# Nanobody design against tetrahydromethanopterin S-methyltransferase subunit A

Target, from Nitrososphaerota: MANITFIKKLENIAGRLCEILIPIKDEYFIGKGKTVAICTLSSMDLLQTIARTEGVMNRILIVGRLLSENKGIDTLIKFTLKHPELRYIVVCGNDVKGHQSGQALLSLYRNGVSRDSKIIGATGPQPFLTHLHADIESFRKQITIYDLIKCGELETVKATLSSFGH

Starting nanobody, numbered sequentially along the chain: QVKLEESGGGLVQAGRSLRLSCAASEHFSTFRFIGWFRQAPGKERESVAVIFDDPKGTSYADSVKGRFTISRDNAKKTLYLQMNSLKPEDTAVYYCAALPSKGNSKYSWGQGTQVTVSS

The two are predicted to dock like this:
């Protein structure tokens, strides 16, 4: 009987073994900026490309993946509220099959949550958040999300970044 | 291919107003977002104002908040930028640009319209 923890360990090992040129030690990279986060969803190659791009990393606070419609989004909310200068989230790369974490994040931004903390309009299997509703609303008010899902081109991300204040 | 055509640029004195228009070849429902960008001589292009495809969605550059208003007419496929209280630093070529909703799309850009603000 395999459990979820064992499956997650195998996925992590395979991801590390597939690294070619630069070892990926973390699922995120910290930049020198304050106002922008980049979320590459399931796309590791776009994450690595952005992390190697000094012009982008100098302008953004963080780049990372978003792999779940629940825990991943709860973590993003917590991070965002701890960083009050964060104003923009650029969502790019390919969405996570099954979980649809990008679709869930966009649905949260547009529609909010139901009384039971279910993300309204999310298509993933378990789109329930654990934050207080007031914190979820503070998150939704604090940030603007740019939807670049299915866009894997660095130049389109860079053009979008030009739309933000310094 | 989306075609975008700007109009309404010109020479205007500081403190005055100008309204830009952008005619799109496609209905706005085909865009993830559409907006106004500008490029001053010798500087990089920057966003001015963007409308997203959802009801929460406008964003303004800090330098234009409270002075500029983006709006659209869906039936006419026309995007507007109302620019009030213009300053010499608003002088630039203003571009309309849209990101289509399908696939790995790139921005579609208009040809630009010159706005010159004299003191």
């Amino acid at each position: 009987m395999a459990n979820i923890t064992f499956i997650k360990k195998l996925e992590n090992i395979a991801g590390r073994l597939c690294e070619i040129l630069i070892p990926i030690k973390d699922e995120y990279f910290i930049g020198k900026g304050k106002t922008v986060a980049i979320c590459t969803l399931s796309s590791m190659d776009l994450l690595q490309t952005i992390a190697r791009t000094e012009g982008v990393m100098n302008r953004i606070l963080i780049v990372g993946r978003l792999l779940s419609e629940n825990k991943g989004i709860d973590t993003l909310i917590k991070f965002t509220l701890k960083h009050p200068e964060l104003r923009y989230i650029v969502v790019c790369g390919n969405d996570v099959k099954g979980h649809q974490s990008g679709q869930a994040l966009l649905s949260l931004y547009r529609n909010g949550v139901s009384r039971d903390s279910k993300i309204i309009g999310a298509t993933g299997p378990q789109p329930f958040l654990t934050h207080l509703h007031a914190d979820i609303e503070s998150f939704r008010k604090q940030i603007t999300i740019y939807d670049l899902i299915k866009c894997g081109e660095l130049e389109t991300v860079k053009a979008t970044l030009s739309s933000f204040g310094h | 291919q989306v075609k975008l055509e700007e109009s309404g640029g010109g020479l205007v004195q500081a403190g005055r107003s100008l309204r830009l228009s952008c005619a799109a070849s496609e209905h706005f429902s085909t865009f993830r977002f559409i907006g106004w960008f500008r490029q001053a001589p010798g500087k990089e292009r920057e966003s001015v104002a963007v409308i997203f495809d959802d009801p929460k969605g406008t964003s303004y550059a800090d330098s234009v908040k409270g002075r500029f208003t983006i709006s659209r007419d869906n039936a006419k496929k026309t995007l507007y930028l109302q620019m009030n209280s213009l300053k010499p630093e608003d002088t630039a070529v203003y571009y309309c640009a849209a990101l289509p909703s399908k696939g790995n799309s790139k921005y579609s850009w208009g040809q630009g319209t010159q706005v010159t603000v004299s003191s």

All structures and effects described here come from a structural model and have not been verified by measurement.

## CDR contacts from Tyr146 to Thr160

Swapping in V50T/Y107R is predicted to leave the nanobody a weaker binder than the starting design, which serves as the template. In CDR3, Tyr107 rests against the target's helical Thr156 and Ala159 and hydrogen-bonds to Thr160, while Val50 in CDR2 grazes target Tyr146. The mutant cannot be placed reliably, so any new contacts are unknown.

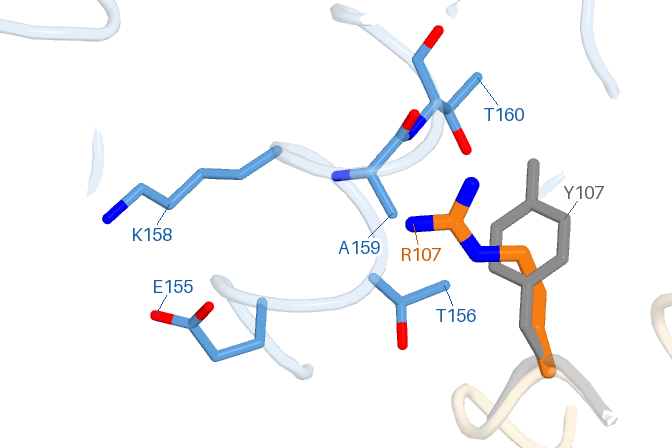
Y107R overlaid on the template pose near target Thr156, Ala159 and Thr160, with the old side chain gray, the new one orange and target residues blue. The close-ups each come from a single predicted structure, whose polar contacts are dashed; the description keeps to bonds found in a majority of the models.

Predicted binding strength for K56Y/S105Y is lower than for the template. Lys56 in CDR2 lies against target Tyr109 and hydrogen-bonds to the Arg140 backbone; Ser105 in CDR3 only brushes target Cys151 and Thr156. The rings may be hard to accommodate, but no dependable pose emerges to show it.

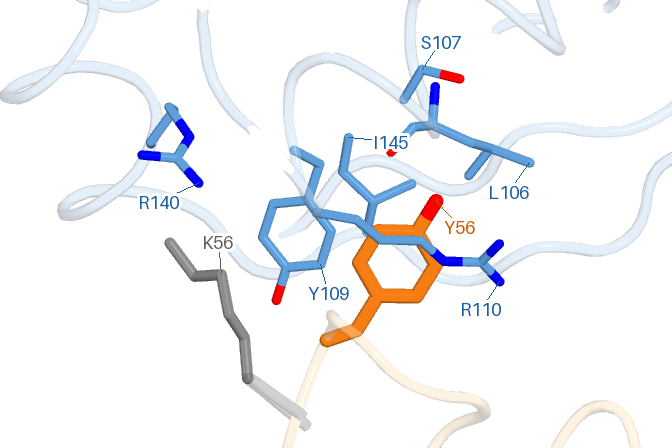
K56Y overlaid on the template pose near target Tyr109, Arg110 and Arg140.

For F33H/K106L, the model expects binding to fall. Phe33 in CDR1 covers target Tyr146 and Leu148, and Lys106 in CDR3 forms a salt bridge with target Glu153. Histidine is more polar than phenylalanine and leucine has no charge, so either edit could matter. The mutant's placement is uncertain.

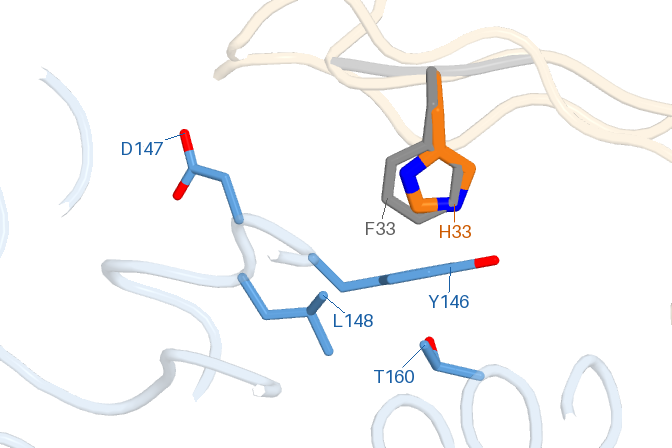
F33H overlaid on the template pose near target Tyr146 and Leu148.

Our model suggests that D53N/G103Y hinders recognition of the target. Asp53 in CDR2 and Gly103 in CDR3 make only glancing contact with target Arg110 and Lys150, respectively. These contacts do little to explain the result, and the mutant has no reliable pose.

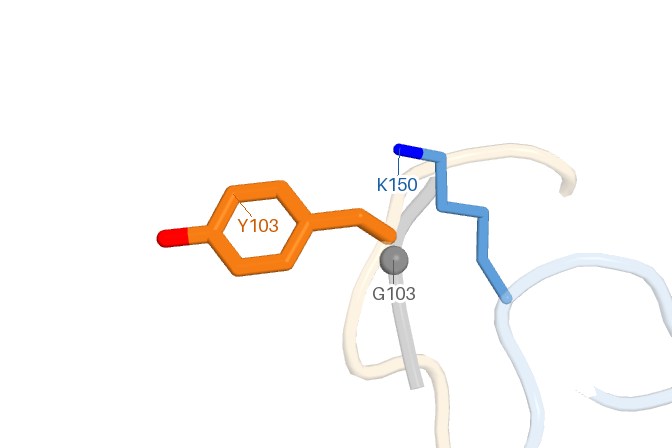
G103Y overlaid on the template pose beside target Lys150.

Introducing F52Q/G103D/Y107W is expected to make a weaker binder. The edits remove the CDR2 ring that sits on the target's strand residues Thr144 and Tyr146, add an acid near target Lys150, and replace the tyrosine bonded to target Thr160. Without a trustworthy pose, their effects cannot be separated.

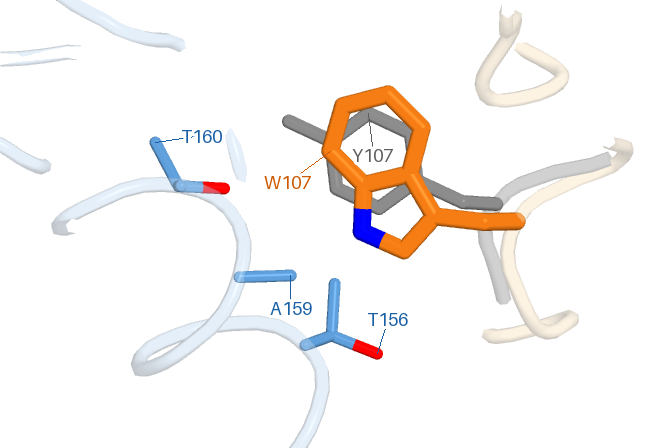
Y107W overlaid on the template pose near target Thr156, Ala159 and Thr160.

Modelled binding strength for D53K/K56P/Y107T is about level with the template, which stays in place. The nanobody docks differently: neither Lys53 nor Pro56 keeps a steady contact, and Thr107 just reaches target Glu153 and Thr156. The new pose may compensate for the contacts that Lys56 and Tyr107 provided.

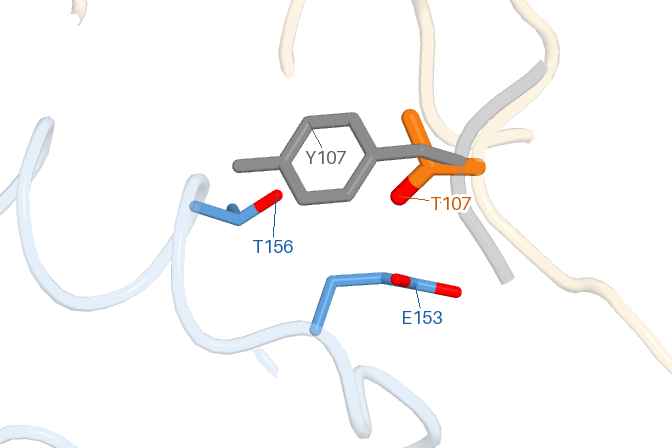
Y107T near target Glu153 and Thr156, with the old binder overlaid on the new pose.

For D54Y/Y107V, the model expects binding to drop. Asp54 in CDR2 lies against target Arg110, and tyrosine removes its complementary charge. Valine gives up the ring and hydroxyl that Tyr107 presents to the target helix. The model finds no convincing placement for this mutant.

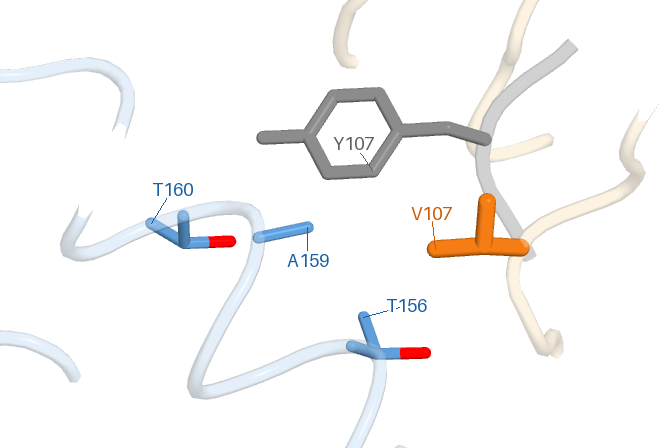
Y107V beside target Thr156, Ala159 and Thr160.

## The Leu148–Cys151 loop and its flanking strand and helix

Our model suggests that F52H/S105P enhances recognition, and this mutant becomes the template. His52 keeps the contact with target Tyr146 but leaves Thr144. Pro105 nestles against the target's Leu148, Lys150 and Cys151, where serine had little contact; its nonpolar ring may suit this loop while stiffening CDR3.

The pose also shifts. Framework residues Phe37 and Ser47 reach target Ala159 and Ser162, and framework Glu44 pairs with target Lys158. In CDR1, Arg32 loses its salt bridge to target Asp147 and its contacts with Leu148 and Ile149.

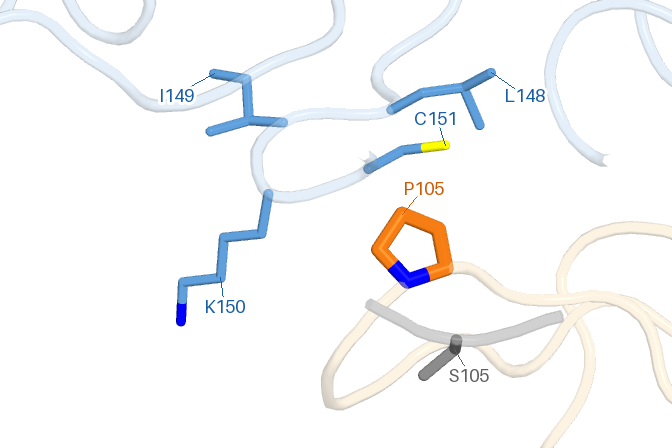
S105P beside the target loop from Leu148 to Cys151.

Swapping in F33I/D54E is predicted to give a much stronger binder, and both edits are carried forward. Ile33 stays on target Tyr146 and trades Thr160 for Ser163. Glu54 gives up the salt bridge that Asp54 makes with target Arg110 in the shifted pose, and only skims Tyr109, Thr144 and Tyr146.

The gain may arise from neighbors resettling. His52 now hydrogen-bonds to target Tyr146, and Arg32 leans on that ring while moving its hydrogen bond from the Asp147 backbone to that of Ile145.

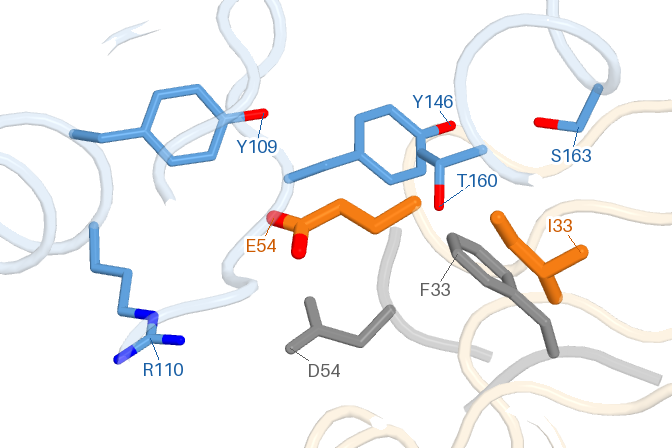
F33I/D54E near target Arg110, Tyr146, Thr160 and Ser163.

Predicted binding strength for I33W/L99V/Y107V is higher than for the template, which it replaces. Trp33 spans target Tyr146, Ala159, Thr160 and Ser163 and hydrogen-bonds to Thr160, taking over a role from Tyr107. The smaller Val107 sits on target Glu155 and Thr156, with a backbone hydrogen bond to the latter. Position 99 in CDR3 moves from target Leu148 to Thr156.

Arg32 and Glu54 recover the salt bridges to target Asp147 and Arg110, although Glu44 loses its own. Y107V also appeared in an earlier mutant predicted to bind less well, so its value may depend on partners such as Trp33.

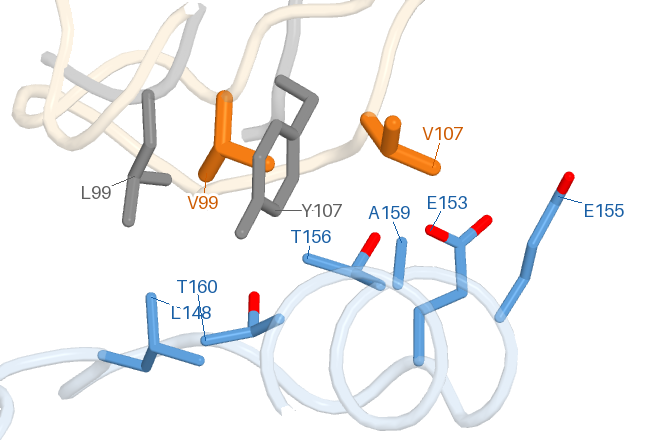
Y107V/L99V near target Leu148, Glu155, Thr156 and Thr160.

## Charged partners at Asp147 and Arg110

For R32F/V107L, the model expects binding to fall sharply. Phe32 touches target Asp147 and Leu148 but cannot supply arginine's salt bridge or its hydrogen bond to the Asp147 backbone. Leu107 keeps valine's contacts and adds target Ala159. Meanwhile, Trp33 slips off target Tyr146 and Ser47 loses a backbone hydrogen bond to target Ser162, losses that the extra nonpolar contact apparently cannot offset.

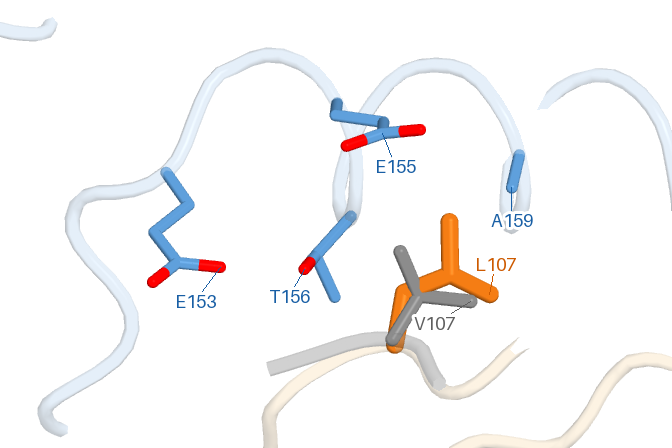
V107L beside target Glu155, Thr156 and Ala159.

Our model suggests that E54Y/V107D greatly hinders recognition. Tyr54 lies against target Tyr109 and Arg110, but the salt bridge is gone. Asp107 hydrogen-bonds to target Thr156, yet brings negative charge near Glu153 and Glu155, which is probably unfavorable. Both Arg32 and Trp33 leave target Tyr146, and Ser47 again loses a bond to Ser162.

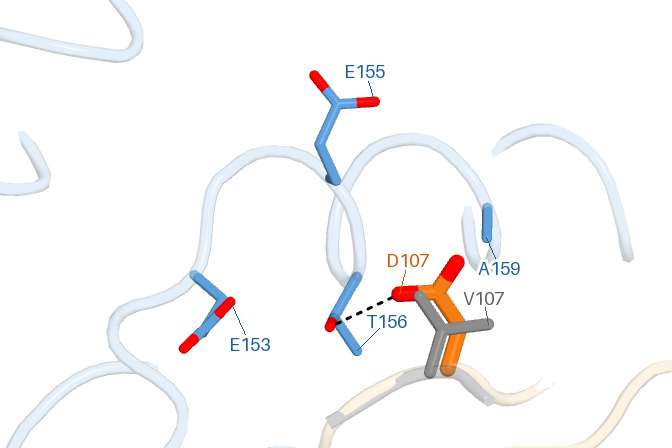
V107D among target Glu153, Glu155, Thr156 and Ala159.

## The CDR2 and CDR3 margins

Introducing P55M/P105Y is expected to leave a weaker binder. Pro55 in CDR2 contacts target Thr144, and methionine extends this to Tyr88, Tyr146 and Phe164. Tyr105 keeps proline's loop contacts, adds target Ile149 and makes a backbone hydrogen bond to Thr156. Despite the wider footprint, the binder's Glu54 ends up near the like-charged target Asp147. That repulsion, or looser loops without the prolines, may explain the decline.

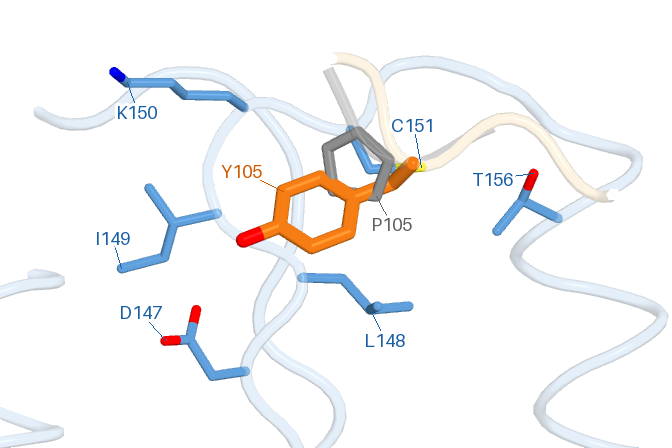
P105Y near target Leu148, Ile149, Lys150, Cys151 and Thr156.

Modelled binding strength for P55N/G103N/K106R is roughly level with the template, and the edits are not kept. Neither asparagine makes a lasting contact. Arg106 forms a salt bridge with target Glu153, which Lys106 merely touches in the template, and Lys56 reaches target Thr144 and Tyr146. However, Arg32 approaches the positive target Arg110 and His52 leaves target Phe164, so gains and losses may cancel.

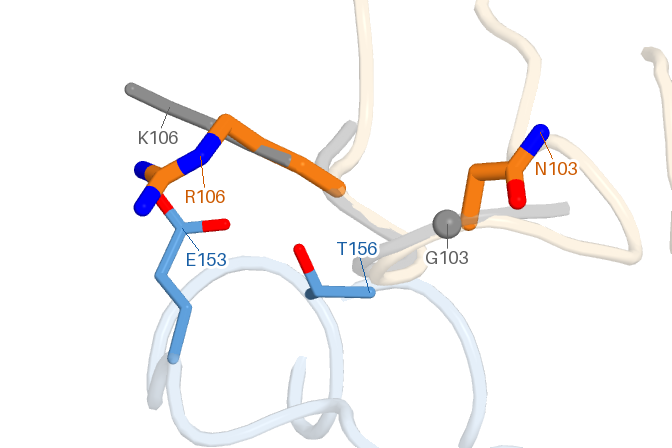
K106R/G103N with target Glu153 and Thr156.

## Around Tyr146 and Ser163

For R32Y/D53I/G103K, the model expects binding to fall. Tyr32 preserves the hydrogen bond to the target's Asp147 backbone but loses the salt bridge, and neither it nor Trp33 now touches Tyr146. Position 53 stays clear of the target, and Lys103, like glycine, only grazes target Ile149 and Lys150. The contacts point to position 32 as the likeliest cause.

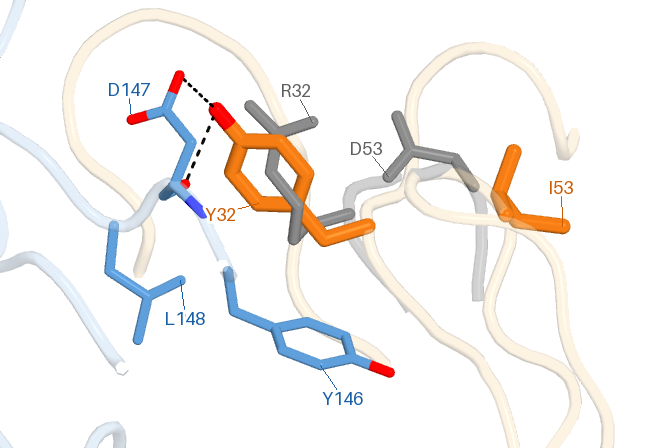
R32Y/D53I near target Tyr146, Asp147 and Leu148.

Our model suggests that P55A/N104L has little effect on recognition, so the template stands. Ala55 gives up the contact with target Thr144, while Leu104 in CDR3 settles against target Lys150, which asparagine hardly reaches. Either both contacts are minor or they offset each other.

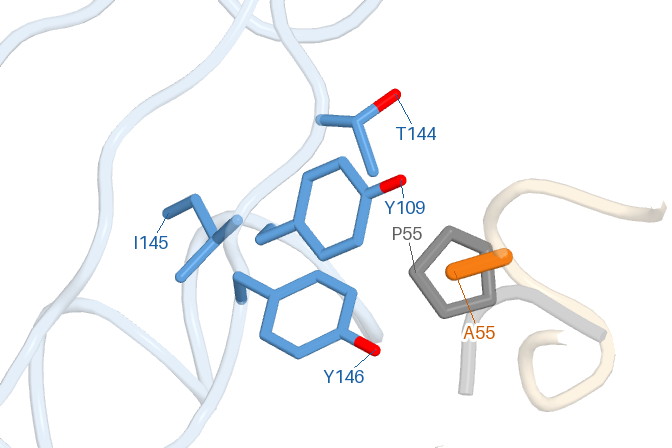
P55A near target Thr144 and Tyr146.

Swapping in R32Y/S59K is predicted to give a weaker binder. Tyr32 holds on to target Tyr146 and the Asp147 backbone, but the salt bridge is lost and Trp33 again leaves Tyr146. In CDR2, Lys59 forfeits serine's hydrogen bond to the target's Ser163 backbone and only brushes Tyr88, Ser163 and Phe164. A new bond from His52 to target Ser163 does not appear to compensate.

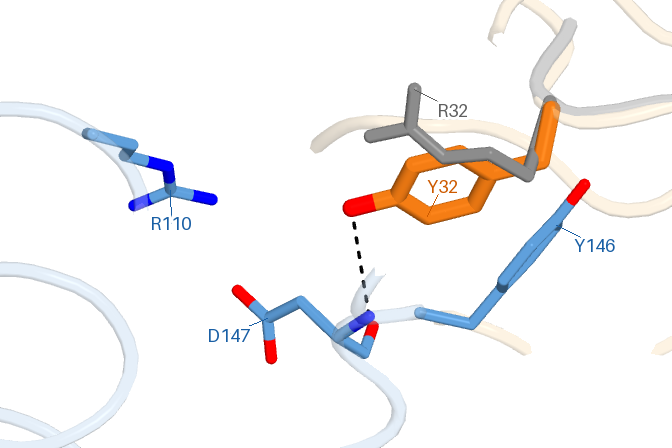
R32Y near target Arg110, Tyr146 and Asp147, with the old binder overlaid on the new pose.

Predicted binding strength for W33T/H52D is far lower than for the template. Trp33 links target Tyr146 to the helix, while His52 contacts target Tyr146, Ser163 and Phe164 and hydrogen-bonds to Tyr146 and the Ser163 backbone. Short polar side chains probably cannot fill the space these rings occupy, and the mutant has no credible pose.

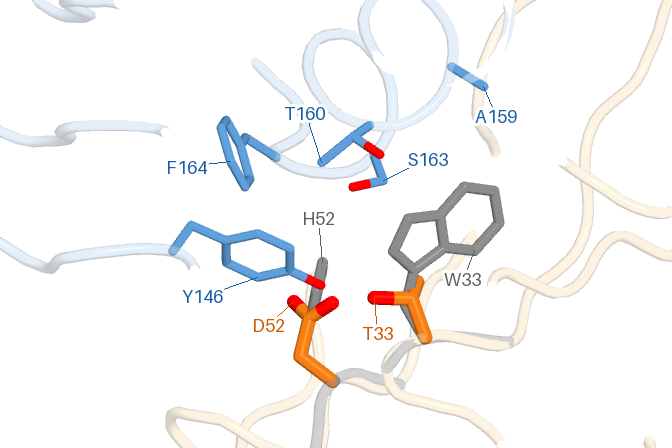
W33T/H52D overlaid on the template pose near target Tyr146, Thr160, Ser163 and Phe164.

## What the predictions favor

The best design carries F33W/F52H/D54E/L99V/S105P/Y107V. It has a confidently modelled interface and is predicted to bind far better than the starting nanobody.

Final sequence: QVKLEESGGGLVQAGRSLRLSCAASEHFSTFRWIGWFRQAPGKERESVAVIHDEPKGTSYADSVKGRFTISRDNAKKTLYLQMNSLKPEDTAVYYCAAVPSKGNPKVSWGQGTQVTVSS

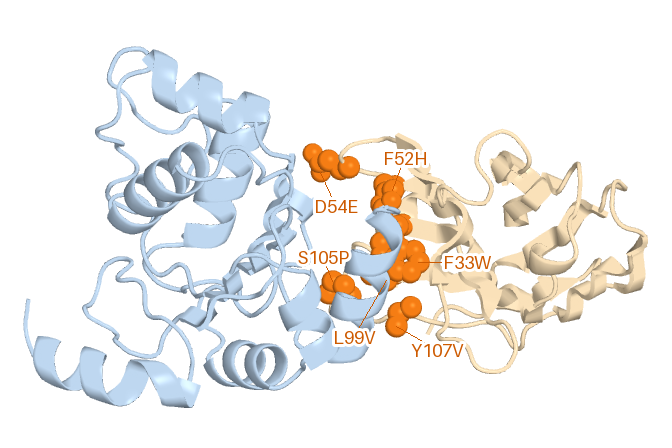
The final complex, with the target pale blue, the binder pale orange and side chains that differ from the start as orange spheres.

The predictions favor a binder that grips both the target's Tyr146–Asp147 strand and its Glu155–Phe164 helix. Rings capable of hydrogen bonding, Trp33 and His52, bridge the two. Beside them, Arg32 pairs with target Asp147, and Glu54 offers an acid to target Arg110, though one large predicted gain occurs without either salt bridge.

In CDR3, the model favors compact nonpolar residues: Pro105 on the target's Leu148–Cys151 loop and, with Trp33 present, Val99 and Val107 at target Thr156. The binder's Ser47 and Ser59 hydrogen-bond to target Ser162 and Ser163, while framework Phe37 and Trp109 cover target Ala159. Binder positions 55, 103 and 104 tolerate some substitutions.

The predictions argue against aromatic replacements for Arg32, tyrosine at 54, an acid at 107 and shrinking positions 33 and 52 together. They also warn against edits that pull Trp33 off target Tyr146 or add bulk simply to widen the footprint. Every edit was tested alongside others, so these preferences are inferences from combinations.